A cysteine in a loop, with several arginines nearby, marks this site on arsenate reductase (glutaredoxin) from Bacteroidota. The binder is a nanobody, and residues are numbered sequentially along each chain, not by an antibody scheme. All structures and binding effects here are computed, not measured.

Target sequence: MMIQILHNNRCSKSRCALQYLENEHIAHQVIPYLENPLNKEELRELINKLGITPEALVRKNEAVYKEHYQDKTFSDEEWISILTENPILIERPIVIKGNKAVIGRPLETVVELLKA

Starting nanobody: QVQLQESGGGLVQAGGSLRLSCAASGSTLGGLDMGWYRQAPGKEREFVAAIATDGIQFYADSVKGRFTISRDNAKNTVYLQMNSLKPEDTAVYYCAVEDEEDDDVLYWGQGTQVTVSS

Modelled complex:
């Protein structure tokens, strides 16, 4: 099964996860989600694989969150729309193996996923 | 407040070498994740290299094998050794302190110009 990683090169945790895959010679595909954003259906599928709420995926330290979304309440579908429109808000890295995915924070979550 | 000052940039022929330095004041670098970024005219600032507090190094694919990041905690300085330079390496190079919690840049240096002539 091909491993996929949503990767941001400016993120040290994302670089750690990618380097782990490379050092272990694990075949993988990098998903450039900032340049080619996920559509709503792809994001729903990802969230299902992660087993979390959409809000749990949101990076709340980002300026766009603080300026537009802080201190407001949204439904799951509304969060999915917001994440689709603002991919920088998606927590990273995300490693996908088949029907499961993890947020690679800490790296041990990725190691555990790949051993399963 | 951390202040970062880069030096060592300049004009060099293709195939040549330069060593960039980044001196810090306001905090010790030994406890910080540090990086080098670069920006060519008309392009977005891009990642070049990083060194974590535990010494693990990361490199962009375009510079692997040619560039080496290092630090000297006694001098409170981070270095970028650039070998086998290509015209494509021409850019302003920025030293950066990375945020461990959010993995974003907390502080940028002022930048140093590197120009590689063919």
């Amino acid at each position: 099964m091909m491993i996929q990683i949503l990767h941001n090169n400016r993120c040290s945790k994302s670089r750690c996860a990618l380097q782990y895959l490379e050092n272990e010679h694990i075949a993988h595909q990098v998903i450039p989600y900032l340049e080619n954003p996920l559509n709503k259906e792809e994001l729903r599928e990802l969230i299902n694989k992660l087993g979390i709420t959409p809000e749990a995926l949101v990076r709340k330290n980002e300026a766009v969150y603080k300026e537009h979304y802080q201190d407001k309440t949204f439904s799951d579908e509304e969060w999915i729309s917001i994440l689709t429109e603002n991919p920088i808000l998606i927590e990273r890295p995300i490693v996908i193996k088949g029907n499961k995915a993890v947020i690679g924070r800490p790296l041990e979550t990725v190691v555990e996923l790949l051993k399963a | 407040q951390v202040q970062l000052q880069e030096s060592g940039g300049g004009l060099v022929q293709a195939g040549g070498s330069l060593r960039l330095s980044c001196a810090a004041s306001g905090s010790t670098l030994g406890g910080l994740d540090m990086g080098w970024y670069r920006q060519a005219p008309g392009k977005e600032r891009e990642f070049v290299a990083a060194i974590a507090t535990d010494g693990i190094q990361f490199y962009a694919d375009s510079v692997k094998g040619r560039f080496t990041i290092s630090r000297d905690n006694a001098k409170n300085t981070v270095y970028l050794q650039m070998n086998s330079l290509k015209p494509e390496d021409t850019a302003v190079y920025y030293c950066a302190v990375e945020d461990e919690e959010d993995d974003d840049v907390l502080y940028w240096g002022q930048g140093t110009q590197v120009t590689v002539s063919s």

At the start, the binder's CDR3 places Asp103 against that cysteine, Cys11, and pairs Glu98 with target Arg15. In CDR2, Phe58 rests on the target helix bearing Arg15, Cys16 and Gln19. Framework residues Tyr37 and Phe47 meet target Arg10 and Asn9, respectively. Each trial mutates the working design, meaning the best one so far.

Due to F58P+D103E, the predicted interaction is undermined. Pro58 still meets the helix, but Glu103 leaves target Cys11, Ser12 and Arg105 for Asn8, Arg10 and Arg92, and comes near the like charge of Glu62. The whole pose shifts, and neither mutation can be blamed separately.

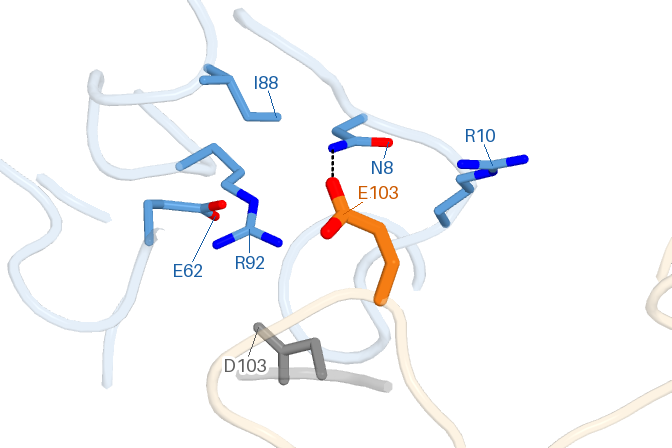
D103E near target Asn8, Arg10, Glu62 and Arg92, with the old binder laid onto the new pose (old side chain gray, new orange, target blue). Each close-up shows one of several predicted models, with close polar atoms joined by dashes; some don't hold up in repeat predictions, and the text doesn't count them.

With D102Q+D104E, modelled affinity stays about level, and the pair is not adopted. Gln102 keeps a hydrogen bond to target Asn61 but loses the backbone bonds that Asp102 makes to Arg59 and Arg92. Binder position 104 has no stable partner either way.

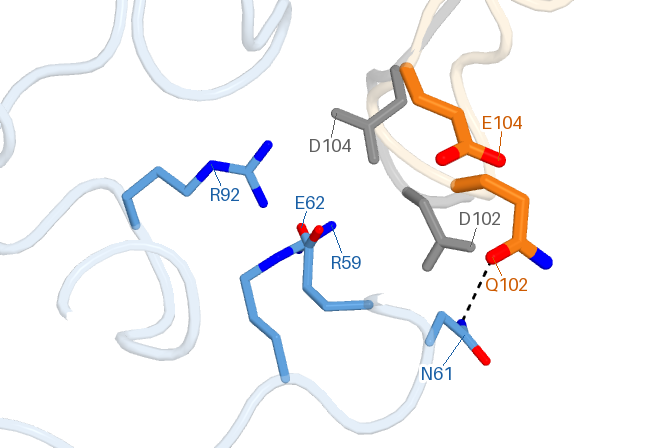
D102Q+D104E beside target Arg59, Asn61, Glu62 and Arg92.

A50S+F58H, compared with the working design, is predicted to reduce affinity sharply. No reliable pose emerges, so there are no new contacts to read. Binder Ala50 grazes target Arg15 and Phe58 covers the same helix, so making both more polar may spoil that packing.

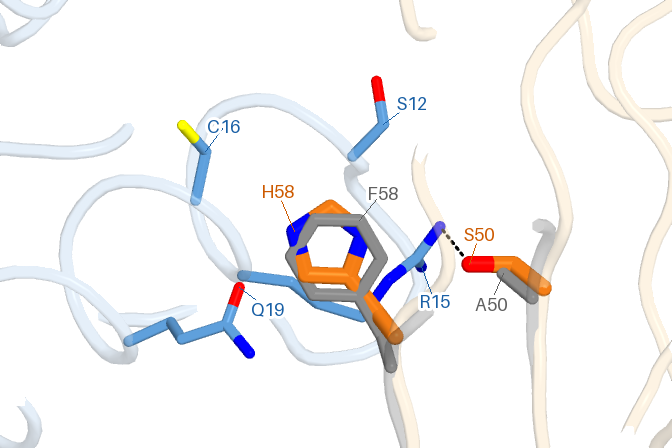
A50S+F58H with target Ser12, Arg15, Cys16 and Gln19.

Due to E98D+D103L, the computed interaction is severely weakened, again without a trustworthy pose. The shorter Asp98 may fail to reach target Arg15, while leucine cannot reproduce Asp103's side-chain bonds to target Ser12 and Arg105. Either could account for the loss.

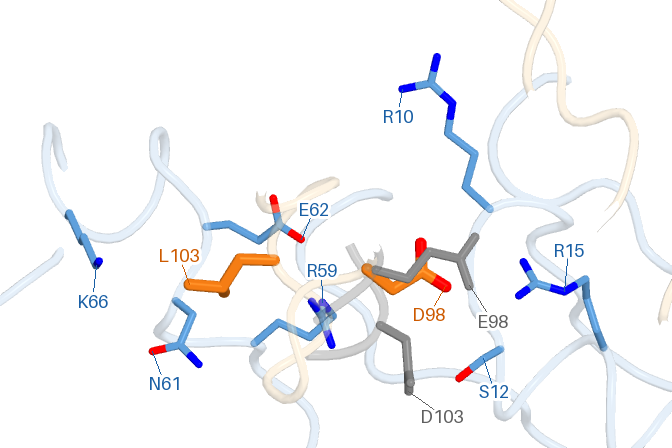
E98D+D103L laid onto the earlier pose, near target Arg10, Ser12, Arg15 and Arg59.

With I56T+E100P, predicted affinity improves, and the pair enters the working design. The contacts do not show why: Thr56 brushes target Gln19 as isoleucine does, and Pro100 keeps the backbone hydrogen bond to target Lys13. Proline may steady CDR3, but its effect is not isolated.

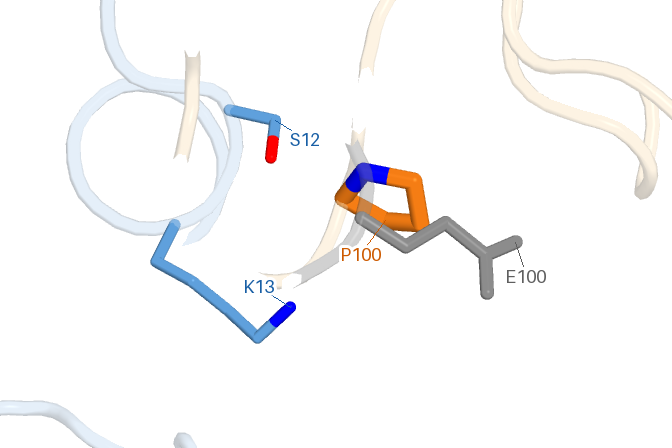
E100P beside target Ser12 and Lys13.

T56S+V105T is predicted to lower affinity relative to the working design. Ser56 loses a faint contact with target Gln19, and Thr105 loses one with target Arg10. Both mutations remove nonpolar surface, though such marginal contacts are a thin explanation.

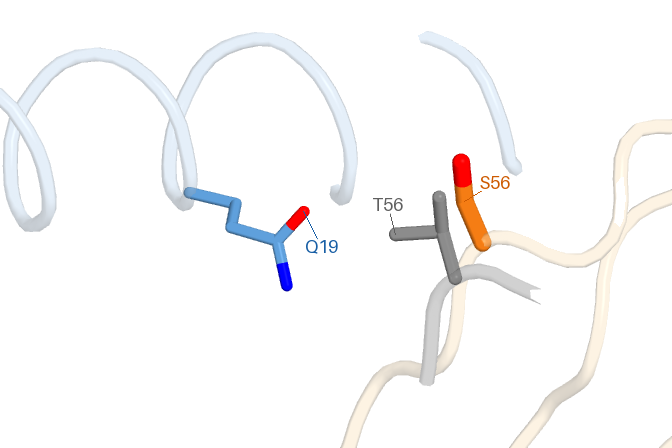
T56S beside target Gln19.

Due to D103G, the modelled interaction is reinforced, and glycine is carried forward. Before the mutation, Asp103 touches target Cys11, hydrogen-bonds to Ser12 and pairs with Arg92 and Arg105. Gly103 makes only a backbone-to-backbone bond with Ser12, but its neighbours gain: Asp102 and Asp104 form salt bridges with target Arg59, and the Asp102 backbone bonds to Arg105. Removing the side chain probably lets the loop settle against this basic patch.

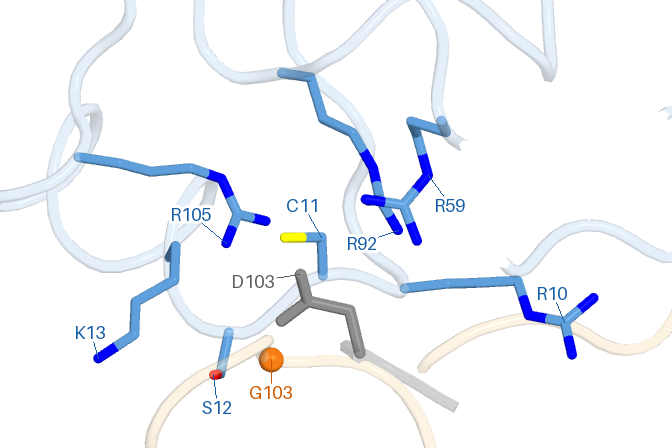
D103G among target Cys11, Ser12, Arg59, Arg92 and Arg105.

With Q57T+V105P, computed affinity rises above that of the working design, and both mutations are kept. Thr57 preserves the backbone hydrogen bond to target Gln19, while Pro105 adds a light touch on target Arg10. These contacts explain little; both residues restrict the backbone, which may favor the bound shape.

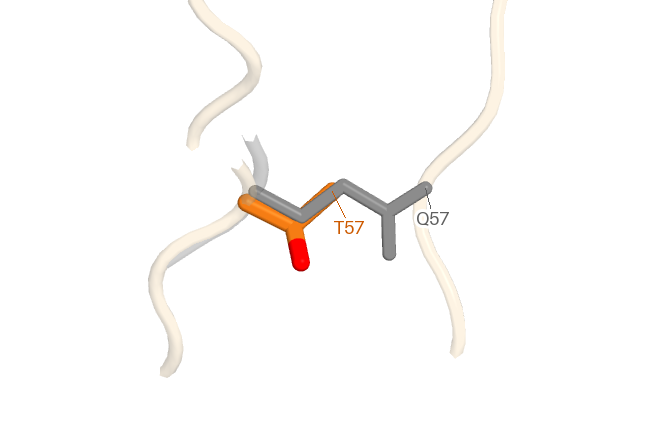
Q57T, with no target residue close enough to be drawn.

D104G+P105I, compared with the working design, is expected to reduce affinity. Gly104 gives up the salt bridges to target Arg59 and Arg92, although it also removes a charge near Glu62, and binder Asp102 picks up Arg92. Ile105 skims target Arg10 just as proline does. The cost could lie in the lost bridges or in a looser loop.

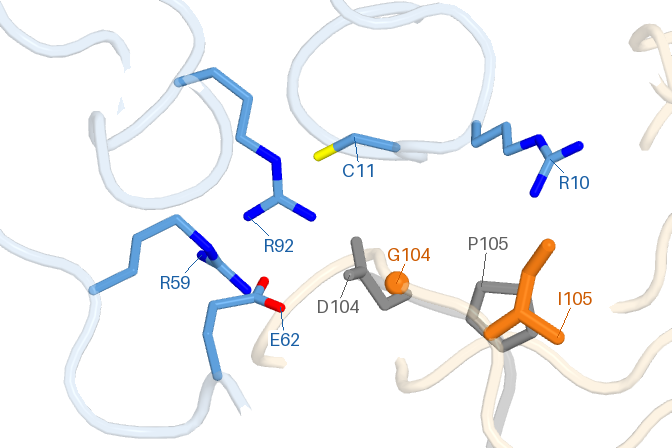
D104G+P105I near target Arg10, Arg59, Glu62 and Arg92.

D102Y leaves the predicted interaction essentially undisturbed and is not taken up. Tyr102 trades the salt bridge with target Arg59 for packing against Asn61 and keeps the backbone bond to Arg105. The charge at this binder position therefore looks replaceable.

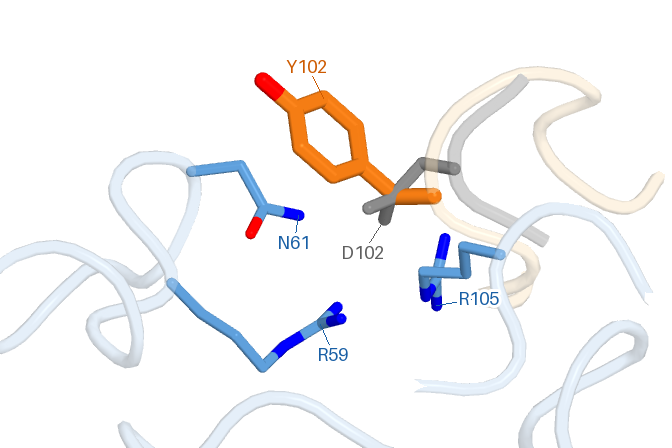
D102Y with target Arg59, Asn61 and Arg105.

With D104E+P105I, modelled affinity falls far below that of the working design. Glu104 still pairs with target Arg59 and Arg92 near Glu62, and Ile105 still grazes Arg10, but binder Asp102 loses its bridge to Arg59. Since Ile105 fares less badly alongside Gly104, the longer acid seems to fit poorly in this setting despite its salt bridges.

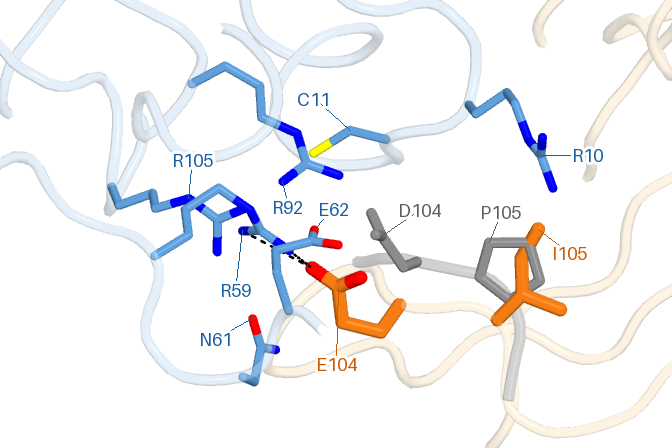
D104E+P105I among target Arg10, Arg59, Glu62 and Arg92.

E101F+D104Q is predicted to roughly preserve affinity, and the working design stands. Phe101 loses the backbone bond to target Arg105 and only brushes it and Lys13. Gln104 replaces its salt bridges with a hydrogen bond to target Arg92. Relief from repulsion by target Glu62 may offset these losses.

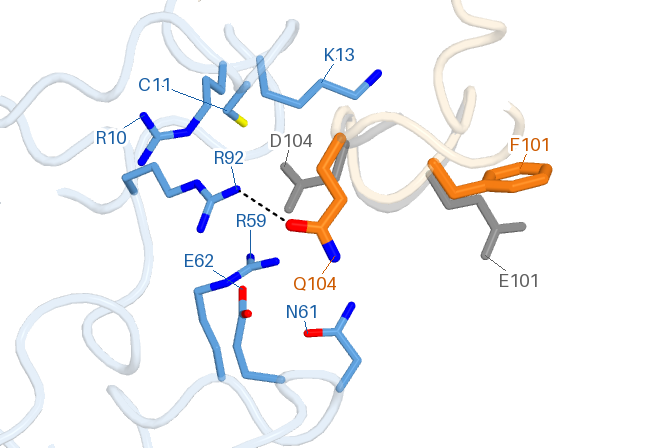
E101F+D104Q near target Lys13, Arg59, Glu62 and Arg92.

Due to F58L+P105I, the computed interaction is badly undermined. Leu58 reaches target Arg15 and Gln19 but not Cys16, and binder Thr57 loses its bond to Gln19. New links from binder Tyr37 to Arg15 and from Asp102 to target Arg105 do not compensate. Leucine probably covers the helix less well than a flat ring, though Ile105, with its contact unchanged, may share the blame.

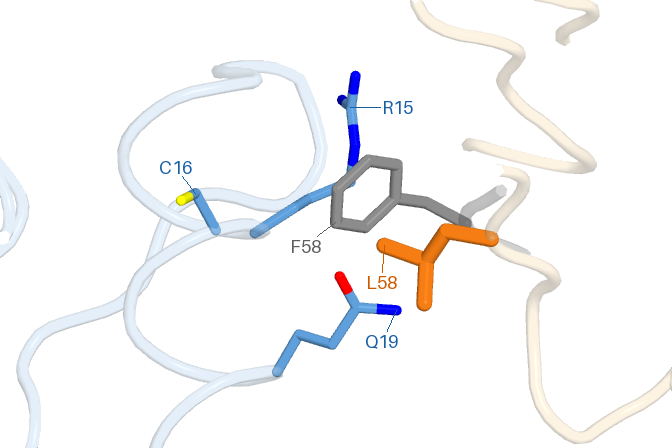
F58L against target Arg15, Cys16 and Gln19.

With G103Y+D104F, predicted affinity is greatly diminished. Tyr103 abandons the backbone bond to target Ser12 and lies against Arg59, Asn61 and Glu62, while Phe104 forfeits the salt bridges. Binder Glu101 and Asp102 also change partners, releasing target Arg105. The loop appears to rearrange to accommodate the rings.

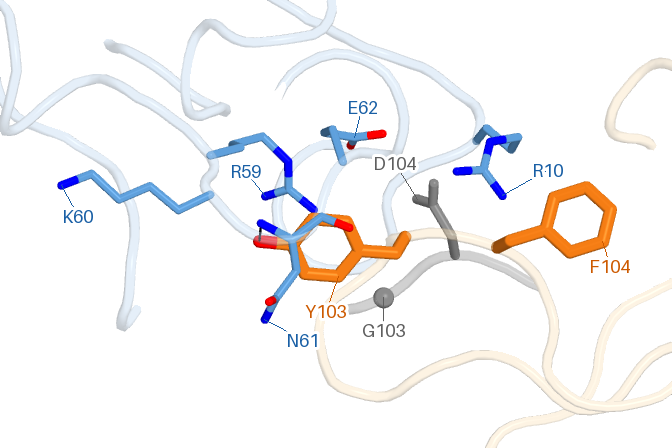
G103Y+D104F near target Arg10, Arg59, Asn61 and Glu62, with the old binder laid onto the new pose.

D33L+E98Y, compared with the working design, is predicted to cut affinity steeply, and no dependable pose is found. Asp33 in CDR1 has only a slight contact with target Ser12, whereas Glu98 supplies a salt bridge to Arg15 that tyrosine cannot make. That bridge is the likelier cause, although the mutations are not separated.

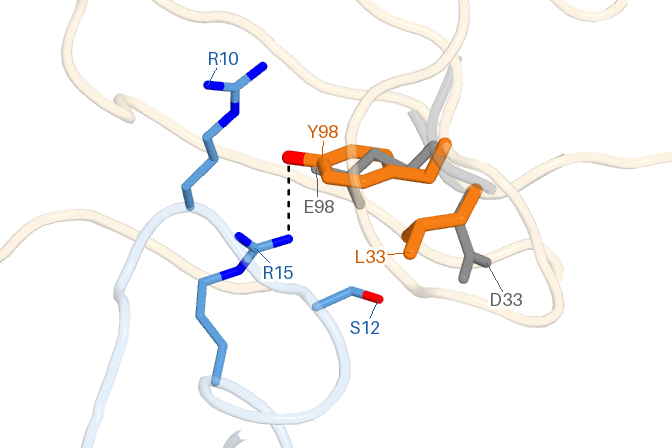
D33L+E98Y with target Arg10, Ser12 and Arg15.

Due to T57Y+F58I, the modelled interaction is weakened. Tyr57 retains the backbone bond to target Gln19, but Ile58, like leucine, touches Arg15 and Gln19 while missing Cys16. This again suggests that a branched aliphatic side chain is a poor substitute for the ring, though a cost from Tyr57 is not excluded.

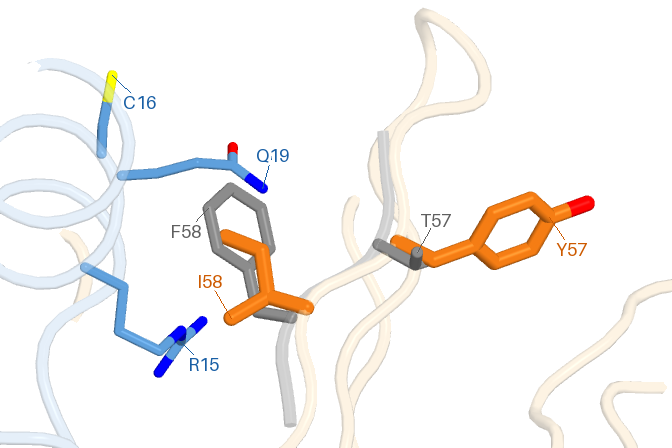
T57Y+F58I against target Arg15, Cys16 and Gln19.

With G103L, expected affinity drops far below that of the working design. Leu103 loses the bond to target Ser12 and settles against Asn61 and Glu62. Binder Pro100, Glu101 and Asp102 lose their respective links to target Lys13, Arg105 and Arg59. As a lone mutation, it is good evidence that hydrophobic bulk here displaces the loop.

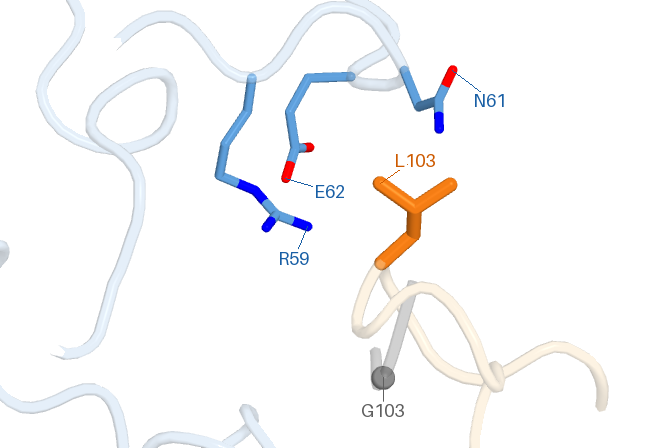
G103L near target Arg59, Asn61 and Glu62, with the old binder laid onto the new pose.

A50W+D102H is predicted to reduce affinity greatly against the working design. Trp50 presses on target Ser12 and Cys16, and binder Phe58 loses its own contact with Cys16. His102 swaps the bridge to target Arg59 for packing on Asn61, much as the tolerated tyrosine does, so crowding by tryptophan is the more plausible cause.

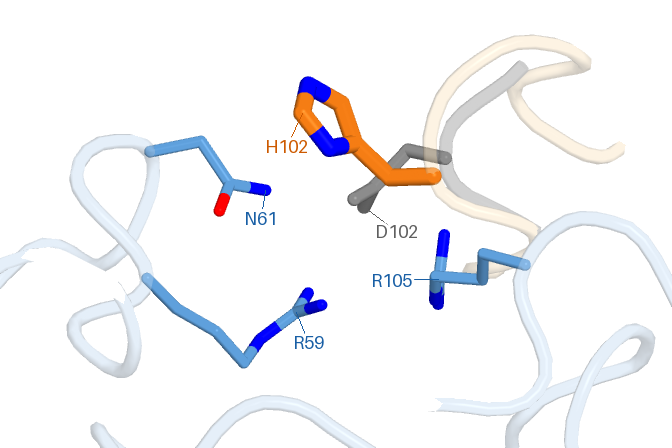
D102H beside target Arg59, Asn61 and Arg105.

The best design overall carries I56T+Q57T+E100P+D103G+V105P. It is predicted to bind far better than the starting nanobody, and its interface is modelled with confidence.

Final nanobody: QVQLQESGGGLVQAGGSLRLSCAASGSTLGGLDMGWYRQAPGKEREFVAAIATDGTTFYADSVKGRFTISRDNAKNTVYLQMNSLKPEDTAVYYCAVEDPEDGDPLYWGQGTQVTVSS

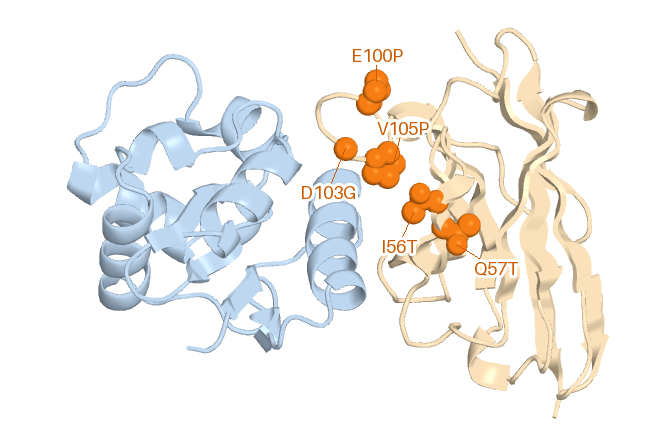
The whole final complex, with the target pale blue, the binder pale orange and the side chains that differ from the start as orange spheres.

The predictions favor a binder that holds both the target's helix and its arginine-rich loops. On the helix, they favor Phe58 across target Arg15, Cys16 and Gln19, Glu98 paired with Arg15, and a small Ala50. Every variant altering these binder positions fares worse, though always with a second mutation present. Framework Tyr37 and Phe47 add aromatic packing but remain untested.

At the loops, the clearest preference is for binder Gly103, whose backbone meets target Ser12 while the flanking aspartates reach Arg59 and Arg92. Binder positions 57, 100, 101 and 102 bond through their backbones, and 102 accepts varied side chains. Threonines at 56 and 57 and prolines at 100 and 105 are favored in the pairs tried. The predictions argue against bulk at 50 or 103, glutamate at 104 together with isoleucine at 105, and assuming that an acid helps simply because it reaches an arginine.